Designing a nanobody against a CENP-V/GFA domain protein

The target was the CENP-V/GFA domain-containing protein of Sulfurovum sp. FS06-10.

Target sequence: MGSIIYAECECGYKKDRMLIGGGMANFNRRCNFPYYCDTCNAIIVHNAFIEPAYCTCGNLLVRYDNEDLSTKNPETRICFTWGANNQKLILTHNKYLCPECKKYGLEWSASGCWD

Starting nanobody, numbered sequentially: QVQLQESGGGLVQAGGSLRLSCAASERTSSISEMGWFRQGPGKEREFAAAISWSGGSTYYADSVKGRFTISRDNDKNTVYLQMNSLKPDDTAVYYCAAEVYYFDYPTGSVTNEFYWGQGTQVTVSS

A model of the two together, with the target as the first chain:
Amino acid sequence: MGSIIYAECECGYKKDRMLIGGGMANFNRRCNFPYYCDTCNAIIVHNAFIEPAYCTCGNLLVRYDNEDLSTKNPETRICFTWGANNQKLILTHNKYLCPECKKYGLEWSASGCWD
Amino acid sequence: QVQLQESGGGLVQAGGSLRLSCAASERTSSISEMGWFRQGPGKEREFAAAISWSGGSTYYADSVKGRFTISRDNDKNTVYLQMNSLKPDDTAVYYCAAEVYYFDYPTGSVTNEFYWGQGTQVTVSS
């Protein structure tokens, strides 16, 4: 089971209906997760099993759990366990780098689930 | 934590049938999916079948479609794998898996956790 998540920034930037995870059938091949494209100024949903990650613009993506993209706070908001090594992909209650305003004002929330 | 107990494995001739069972020790409404993975000699663990807890939707790997049927007991956290028309290539350790999905609506927080059984050996002789 995956999650439907959204991101909102204090500046008014929003990205809705991101389909994260991949379900049990995709356990070893697909886990969708948000990535940052510095060039497109956007959140790009990309499969975390495919690394390195490239945007359609050709530039390297940075996964949003990279510590440079958030302020420090240990509280977990969104956590998925995937793959044969039980990898964890975590977004916290931190403020994240907003792709629009480039300030740390972006927050994540879950709004539903998908298959 | 969820503990999973598999049963029903064994030795069977090609063309034969086996039925695997898996019971979850934790009776929680947070189990979102249960299913079966298998690991053949020298291979990585691969998906075989799953059943969604809330919709009863079933999913199968292409290699087992039409031969394997996953089902659940409506009254229990228990799944079954009926394996028919078994082939030597189906020889593997079969692992039960459970996904526990937690959604805390007030905070918008989500986690999933994945629990594995100890495995049961299925051996299909030619």
């Amino acid at each position: 089971m995956g999650s439907i998540i959204y991101a909102e920034c204090e500046c008014g930037y929003k990205k809705d209906r991101m389909l994260i995870g991949g379900g049990m059938a995709n356990f070893n091949r697909r886990c969708n997760f948000p990535y940052y494209c510095d060039t497109c100024n956007a959140i790009i949903v990309h499969n975390a099993f495919i690394e390195p990650a490239y945007c359609t613009c050709g530039n390297l993506l940075v996964r949003y759990d990279n510590e440079d993209l958030s302020t420090k706070n240990p509280e977990t908001r969104i956590c998925f366990t995937w793959g044969a090594n039980n990898q964890k992909l975590i977004l916290t209650h931190n403020k994240y780098l907003c792709p629009e305003c480039k300030k740390y004002g972006l927050e994540w929330s879950a709004s539903g689930c998908w298959d | 934590q969820v503990q999973l107990q598999e049963s029903g494995g064994g030795l069977v001739q090609a063309g034969g049938s086996l039925r695997l069972s898996c019971a979850a020790s934790e009776r929680t409404s947070s189990i979102s999916e249960m299913g079966w993975f298998r690991q053949g000699p020298g291979k990585e663990r691969e998906f075989a079948a799953a059943i969604s807890w809330s919709g009863g939707s079933t999913y199968y790997a292409d290699s087992v479609k039409g031969r394997f049927t996953i089902s659940r007991d409506n009254d229990k956290n228990t799944v079954y794998l009926q394996m028919n028309s078994l082939k030597p290539d189906d020889t593997a350790v079969y692992y039960c898996a459970a996904e526990v999905y937690y959604f805390d609506y007030p905070t918008g927080s989500v986690t999933n956790e994945f629990y594995w059984g100890q495995g049961t050996q299925v051996t299909v002789s030619s």

Nothing was measured: all structures and effects described here are computed predictions.

Round 1 changed the nanobody's CDR3 with Phe114Ile. The phenylalanine had packed against target Met24 and Phe27. The change was predicted to be neutral, so the starting design remained the reference, the best design so far. Isoleucine kept only the Phe27 contact, suggesting that a smaller hydrophobic side chain could suffice.

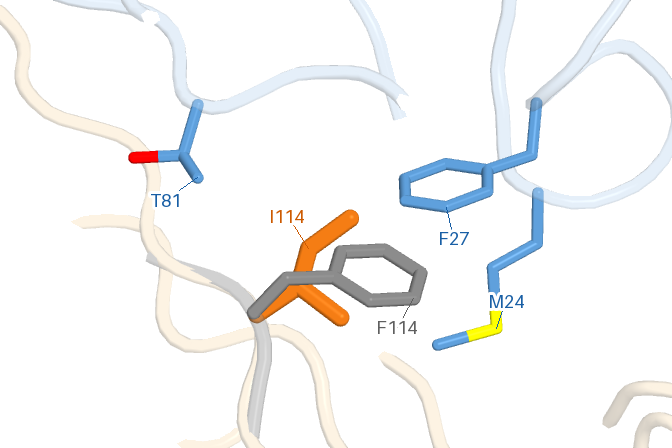
Phe114Ile beside target Met24, Phe27 and Thr81, with the old side chain gray, the new one orange and target residues blue. Each close-up shows one of several predicted models, with close polar atoms joined by dashes; the description keeps to bonds found in a majority of the models.

Round 2 combined Glu33Asp in CDR1 with Tyr101Val and Thr107Val in CDR3. Glu33 had packed on target Met24 and hydrogen-bonded to its backbone. Tyr101 had rested on target Met1 and Cys113 and bonded to Ser3, while Thr107 grazed target Arg77 and His93. Predicted binding was essentially unchanged. Aspartate still touched Met24 but bonded to the Met1 backbone. Neither valine made steady contact, so the lost interactions seemed dispensable in this combination.

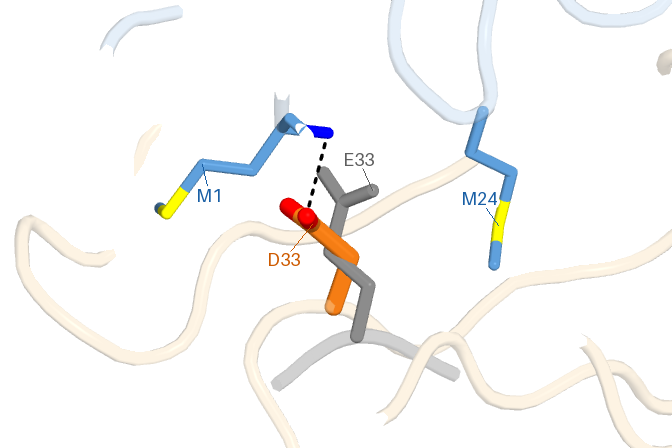
Glu33Asp with target Met1 and Met24.

Round 3 introduced Tyr101Asn, Ser109Asn and Phe114Asp. Besides the two aromatic residues already described, this replaced a serine that packed on target Arg77 and hydrogen-bonded to His93. The result was a far poorer predicted binder. It could not be placed reliably on the target. Making both aromatic positions polar may have cost too much hydrophobic packing, but no single change could be blamed.

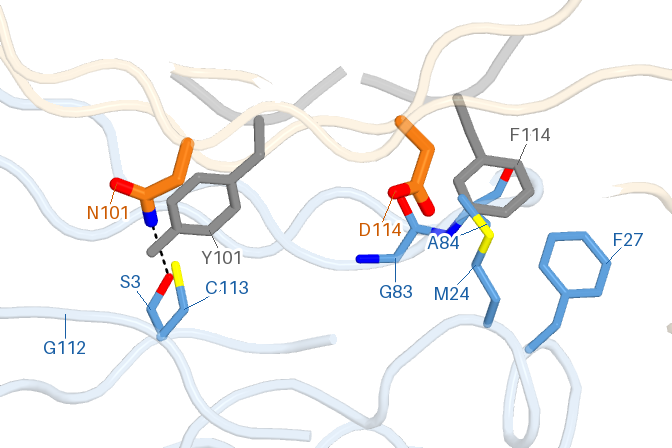
Tyr101Asn and Phe114Asp with target residues including Ser3, Met24, Phe27 and Cys113.

Round 4 tested Tyr101Phe, removing the hydroxyl from the ring that met target Met1, Ser3 and Cys113. The predicted effect was neutral. Phenylalanine held on to Cys113 alone, implying that the hydrogen bond to Ser3 contributed little.

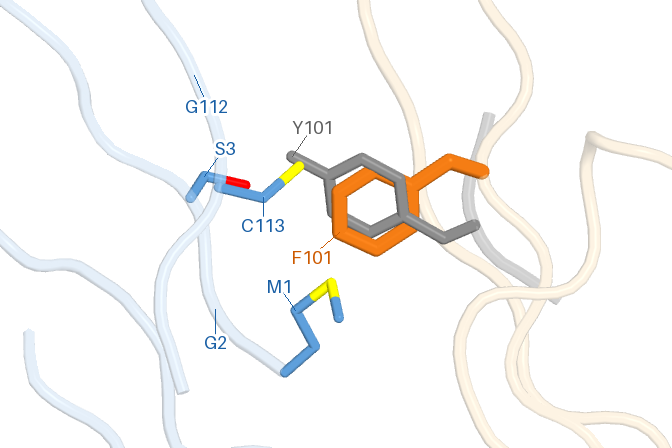
Tyr101Phe with target Met1, Ser3 and Cys113.

In round 5, Thr107Tyr enlarged a residue that had only brushed target Arg77 and His93. This too was predicted to be neutral. The tyrosine bonded to Arg77 through its backbone, while gains and losses elsewhere in CDR3 apparently balanced out.

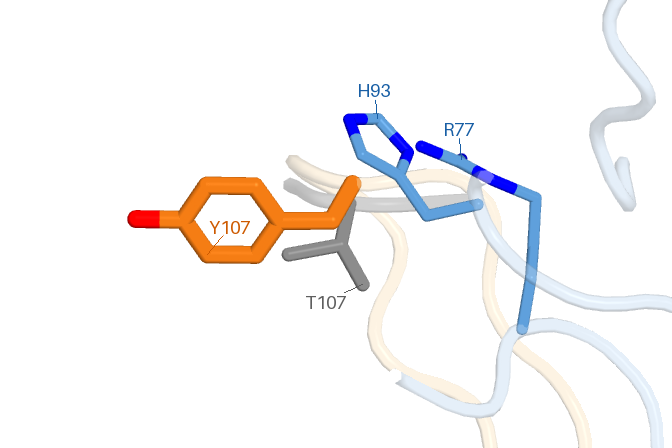
Thr107Tyr with target Arg77 and His93.

Round 6 made Thr107Ser, Gly108Lys and Val110Ala. Next to the loosely engaged Thr107, Gly108 had formed a backbone hydrogen bond with target Ala110. Val110 had packed on that same alanine and paired with the backbone of target Arg77 and Cys79. The set was predicted to be beneficial and became the reference. Lysine kept the backbone bond, packed on target Ser109 and hydrogen-bonded to target Tyr6. The new alanine stayed paired with Cys79, and Ser107 remained peripheral. Lysine's reach plausibly helped, although it was never tested alone.

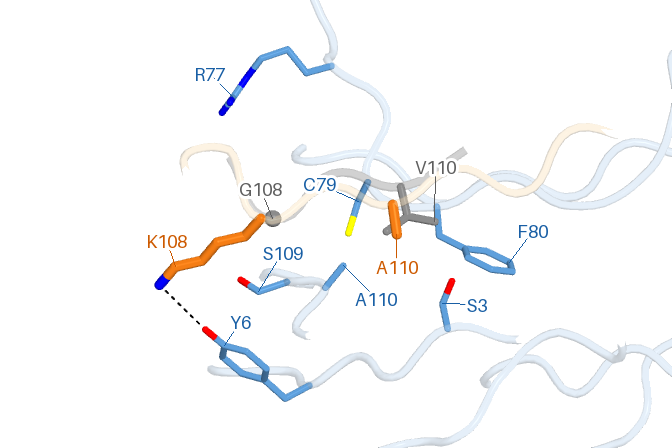
Val110Ala and Gly108Lys with target residues including Tyr6, Cys79, Ser109 and Ala110.

Round 7 combined Met34Asn, Ser109His and Ala110Val. Met34, in CDR1, had skimmed target Met24, and Ser109 had lightly touched target His93 and Ala110. The binder's Ala110 had paired with target Cys79. The combination was predicted to be strongly deleterious. Histidine packed on target Ile78, Cys79 and His93, and valine on Phe80, but Lys108 lost its bond to Tyr6. The added bulk may have displaced the loop, or Asn34 may have disturbed the nanobody's core, where this position usually points.

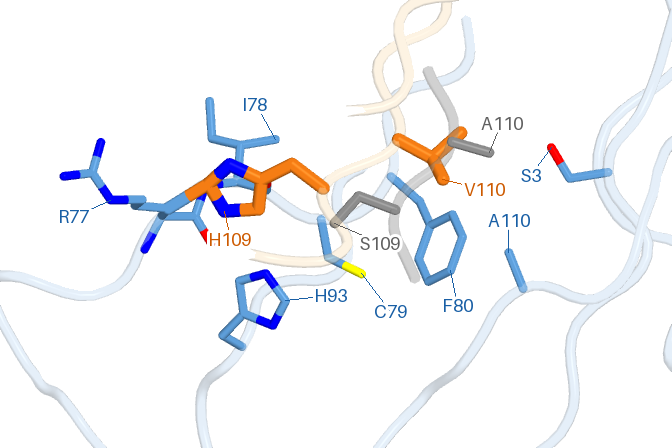
Ser109His and Ala110Val with target residues including Ile78, Cys79, Phe80 and His93.

Round 8 tried Glu99Phe in CDR3, where glutamate had packed on target Met1 and hydrogen-bonded to its backbone. The variant was a poorer predicted binder. The ring reached target Met24, Phe27 and Trp82, but both Glu99's hold on Met1 and Tyr101's packing there disappeared. Extra hydrophobic contact apparently could not replace that polar anchor.

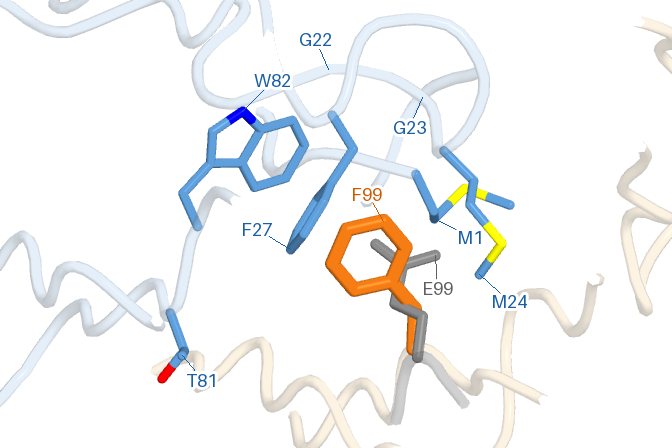
Glu99Phe with target residues including Met1, Met24, Phe27 and Trp82.

Round 9 brought Ser109Leu, Asn112Phe and Phe114His. Ser109 had made only glancing contacts. Asn112 had bonded to the target's Met1 backbone and paired with Thr81, and Phe114 had lain against target Met24, Phe27 and Trp82. Together the changes were predicted to be highly deleterious. Leucine packed on target Cys79 and Ser109, and phenylalanine on target Gly2, Ser3 and Cys113, while histidine retained only Phe27. Losing the asparagine's hydrogen bonds and much of the packing at 114 probably outweighed the new contacts.

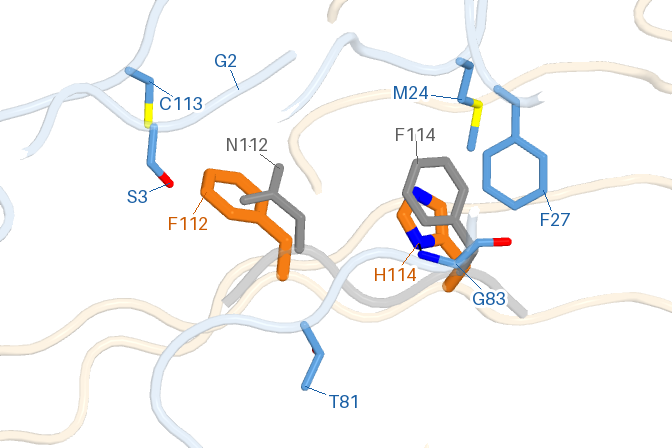
Asn112Phe and Phe114His with target residues including Gly2, Ser3, Phe27 and Thr81.

In round 10, Tyr101Ser replaced a residue that packed on target Met1 and Cys113 and bonded to the Gly112 backbone. A poorer predicted binder resulted. Serine scarcely reached Met1, and Glu99 lost its bond there. Since phenylalanine and valine had been tolerated earlier, some nonpolar bulk seemed to matter more than aromaticity.

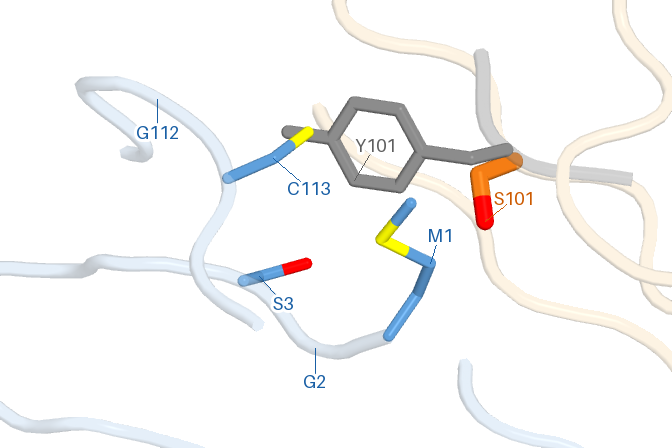
Tyr101Ser with target Met1, Gly112 and Cys113.

Round 11 made Ser32Lys in CDR1, where serine had touched target Met1. The prediction was neutral, and the reference stood. Lysine also packed on Met1, while Tyr101 ceased to, suggesting an exchange with no net gain.

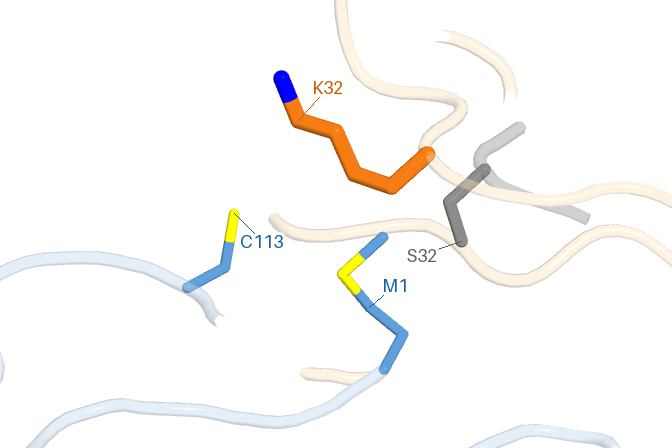
Ser32Lys with target Met1 and Cys113.

Round 12 combined Ala110Met, Asn112Asp and Phe114Arg. The old residues had, respectively, paired with target Cys79, bonded to target Met1 and Thr81, and covered target Met24, Phe27 and Trp82. This was predicted to be deleterious. Methionine packed on target Ser3, Ile78 and Ala110, and aspartate paired with Cys79 and Thr81, but arginine made only faint contacts. A charged group probably suited that hydrophobic patch poorly, though its effect was not isolated.

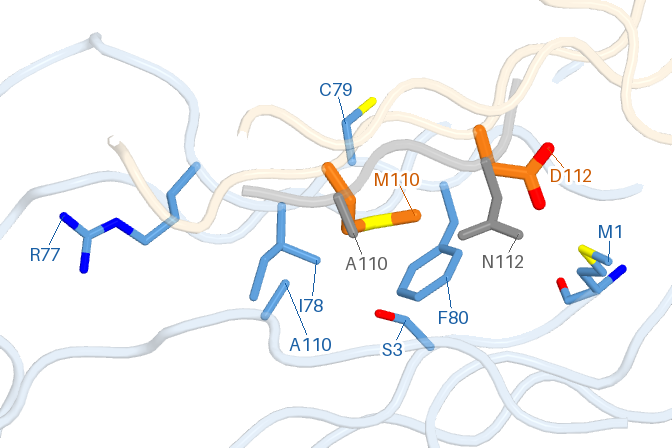
Ala110Met and Asn112Asp with target residues including Ser3, Ile78, Cys79 and Phe80.

Round 13 tested Glu99Gln at the residue bonded to the backbone of target Met1. It gave a better predicted binder, which became the reference. Glutamine preserved the bond, the binder's Ser109 gained packing on target Cys79, and its Ala110 and Asn112 added backbone bonds to target Thr81. An uncharged amide likely paid less for leaving water than a carboxylate, while offering the hydrogen bonding that phenylalanine could not.

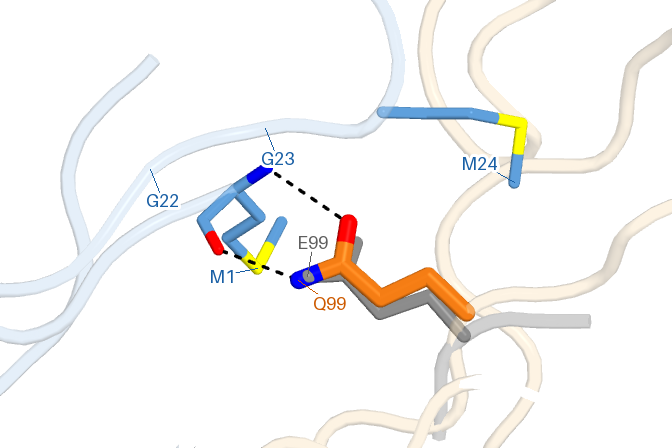
Glu99Gln with target Met1, Gly22, Gly23 and Met24.

Round 14 introduced Glu33Met, Ser52Met and Thr111Ser. Glu33 had bonded to and packed on target Met24, Ser52 in CDR2 had no steady contact, and Thr111 had packed on target Thr81. The changes were predicted to be beneficial and were carried forward as the reference. Met33 lay against Met24, Met52 still had no stable partner, and Ser111 only grazed Thr81. The binder's Glu113 gained packing on target Lys88. Replacing an acid beside a hydrophobic residue may have helped, but the credit could not be divided.

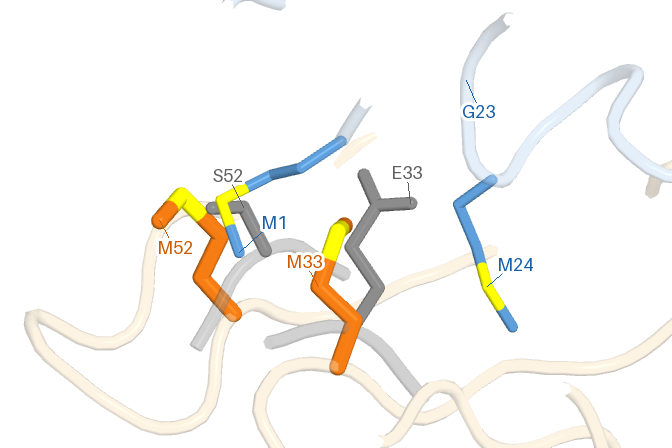
Glu33Met and Ser52Met with target Met1, Gly23 and Met24.

Round 15 made Ala97Pro, Tyr101Trp and Ala110Pro. Ala97 had packed on target Phe27, Tyr101 on target Met1 and Cys113, and Ala110 had paired with the backbone of target Cys79 and Thr81. The outcome was a much poorer predicted binder. The nanobody shifted on the target, Pro97 lost steady contact and tryptophan kept only Cys113. Pro110 touched target Ala110 but formed no backbone bonds. Proline lacks a backbone NH, so broken strand pairing was a likely contributor.

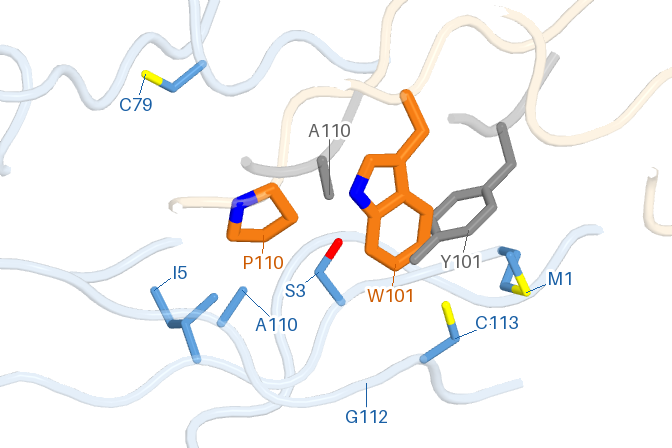
Ala110Pro and Tyr101Trp with target residues including Met1, Cys79, Ala110 and Cys113.

Round 16 tried Asn112Tyr. The asparagine had hydrogen-bonded to target Ser3, Thr81 and Gly83 and packed on Trp82. On its own, the change was predicted to be strongly deleterious. Tyrosine packed on target Gly2, Ser3, Phe80 and Trp82 and paired with Cys79 and Thr81, but the side-chain hydrogen bonds and the Gly83 pairing vanished. The site appeared to need a compact amide that could bond without displacing its neighbors.

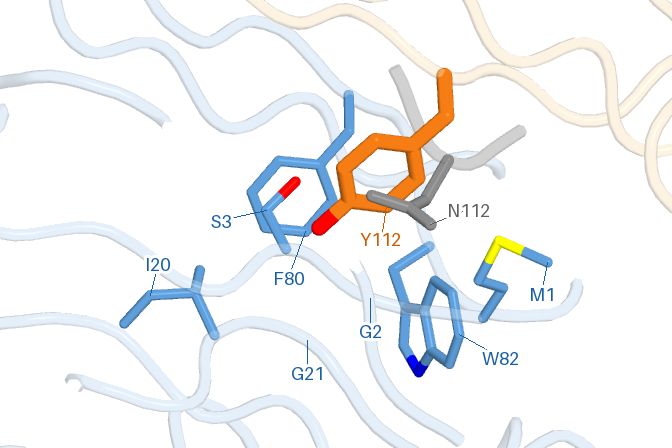
Asn112Tyr with target residues including Gly2, Ser3, Phe80 and Trp82.

The best design came from round 14 and was a far better predicted binder than the start, with a confidently modelled interface. It carried Glu33Met, Ser52Met, Glu99Gln, Thr107Ser, Gly108Lys, Val110Ala and Thr111Ser.

Final sequence: QVQLQESGGGLVQAGGSLRLSCAASERTSSISMMGWFRQGPGKEREFAAAIMWSGGSTYYADSVKGRFTISRDNDKNTVYLQMNSLKPDDTAVYYCAAQVYYFDYPSKSASNEFYWGQGTQVTVSS

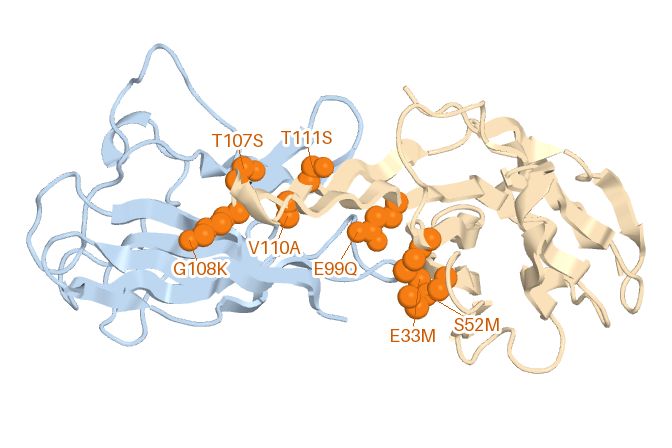
The final complex, with the target pale blue, the binder pale orange and changed side chains as orange spheres.

The predictions favored a CDR3 that paired like a strand with target Cys79, Thr81 and Gly83 through binder positions 110, 112 and 114. The preferred design had small residues at 109 and 110, asparagine at 112, lysine at 108 reaching target Tyr6, and Glu113 in a salt bridge with target Lys88. The target's hydrophobic surface around Met24, Ala25, Phe27 and Trp82 suited nonpolar partners: Met33 and Phe114, with framework Phe37, Phe47 and Trp116. Near target Met1, the predictions favored glutamine at 99 and moderate nonpolar bulk at 101.

They disfavored aromatic residues at 99 and 112 and serine at 101. On the weaker evidence of combined changes, they also argued against larger residues at 109, proline in the pairing strand, and polar or charged residues at 114.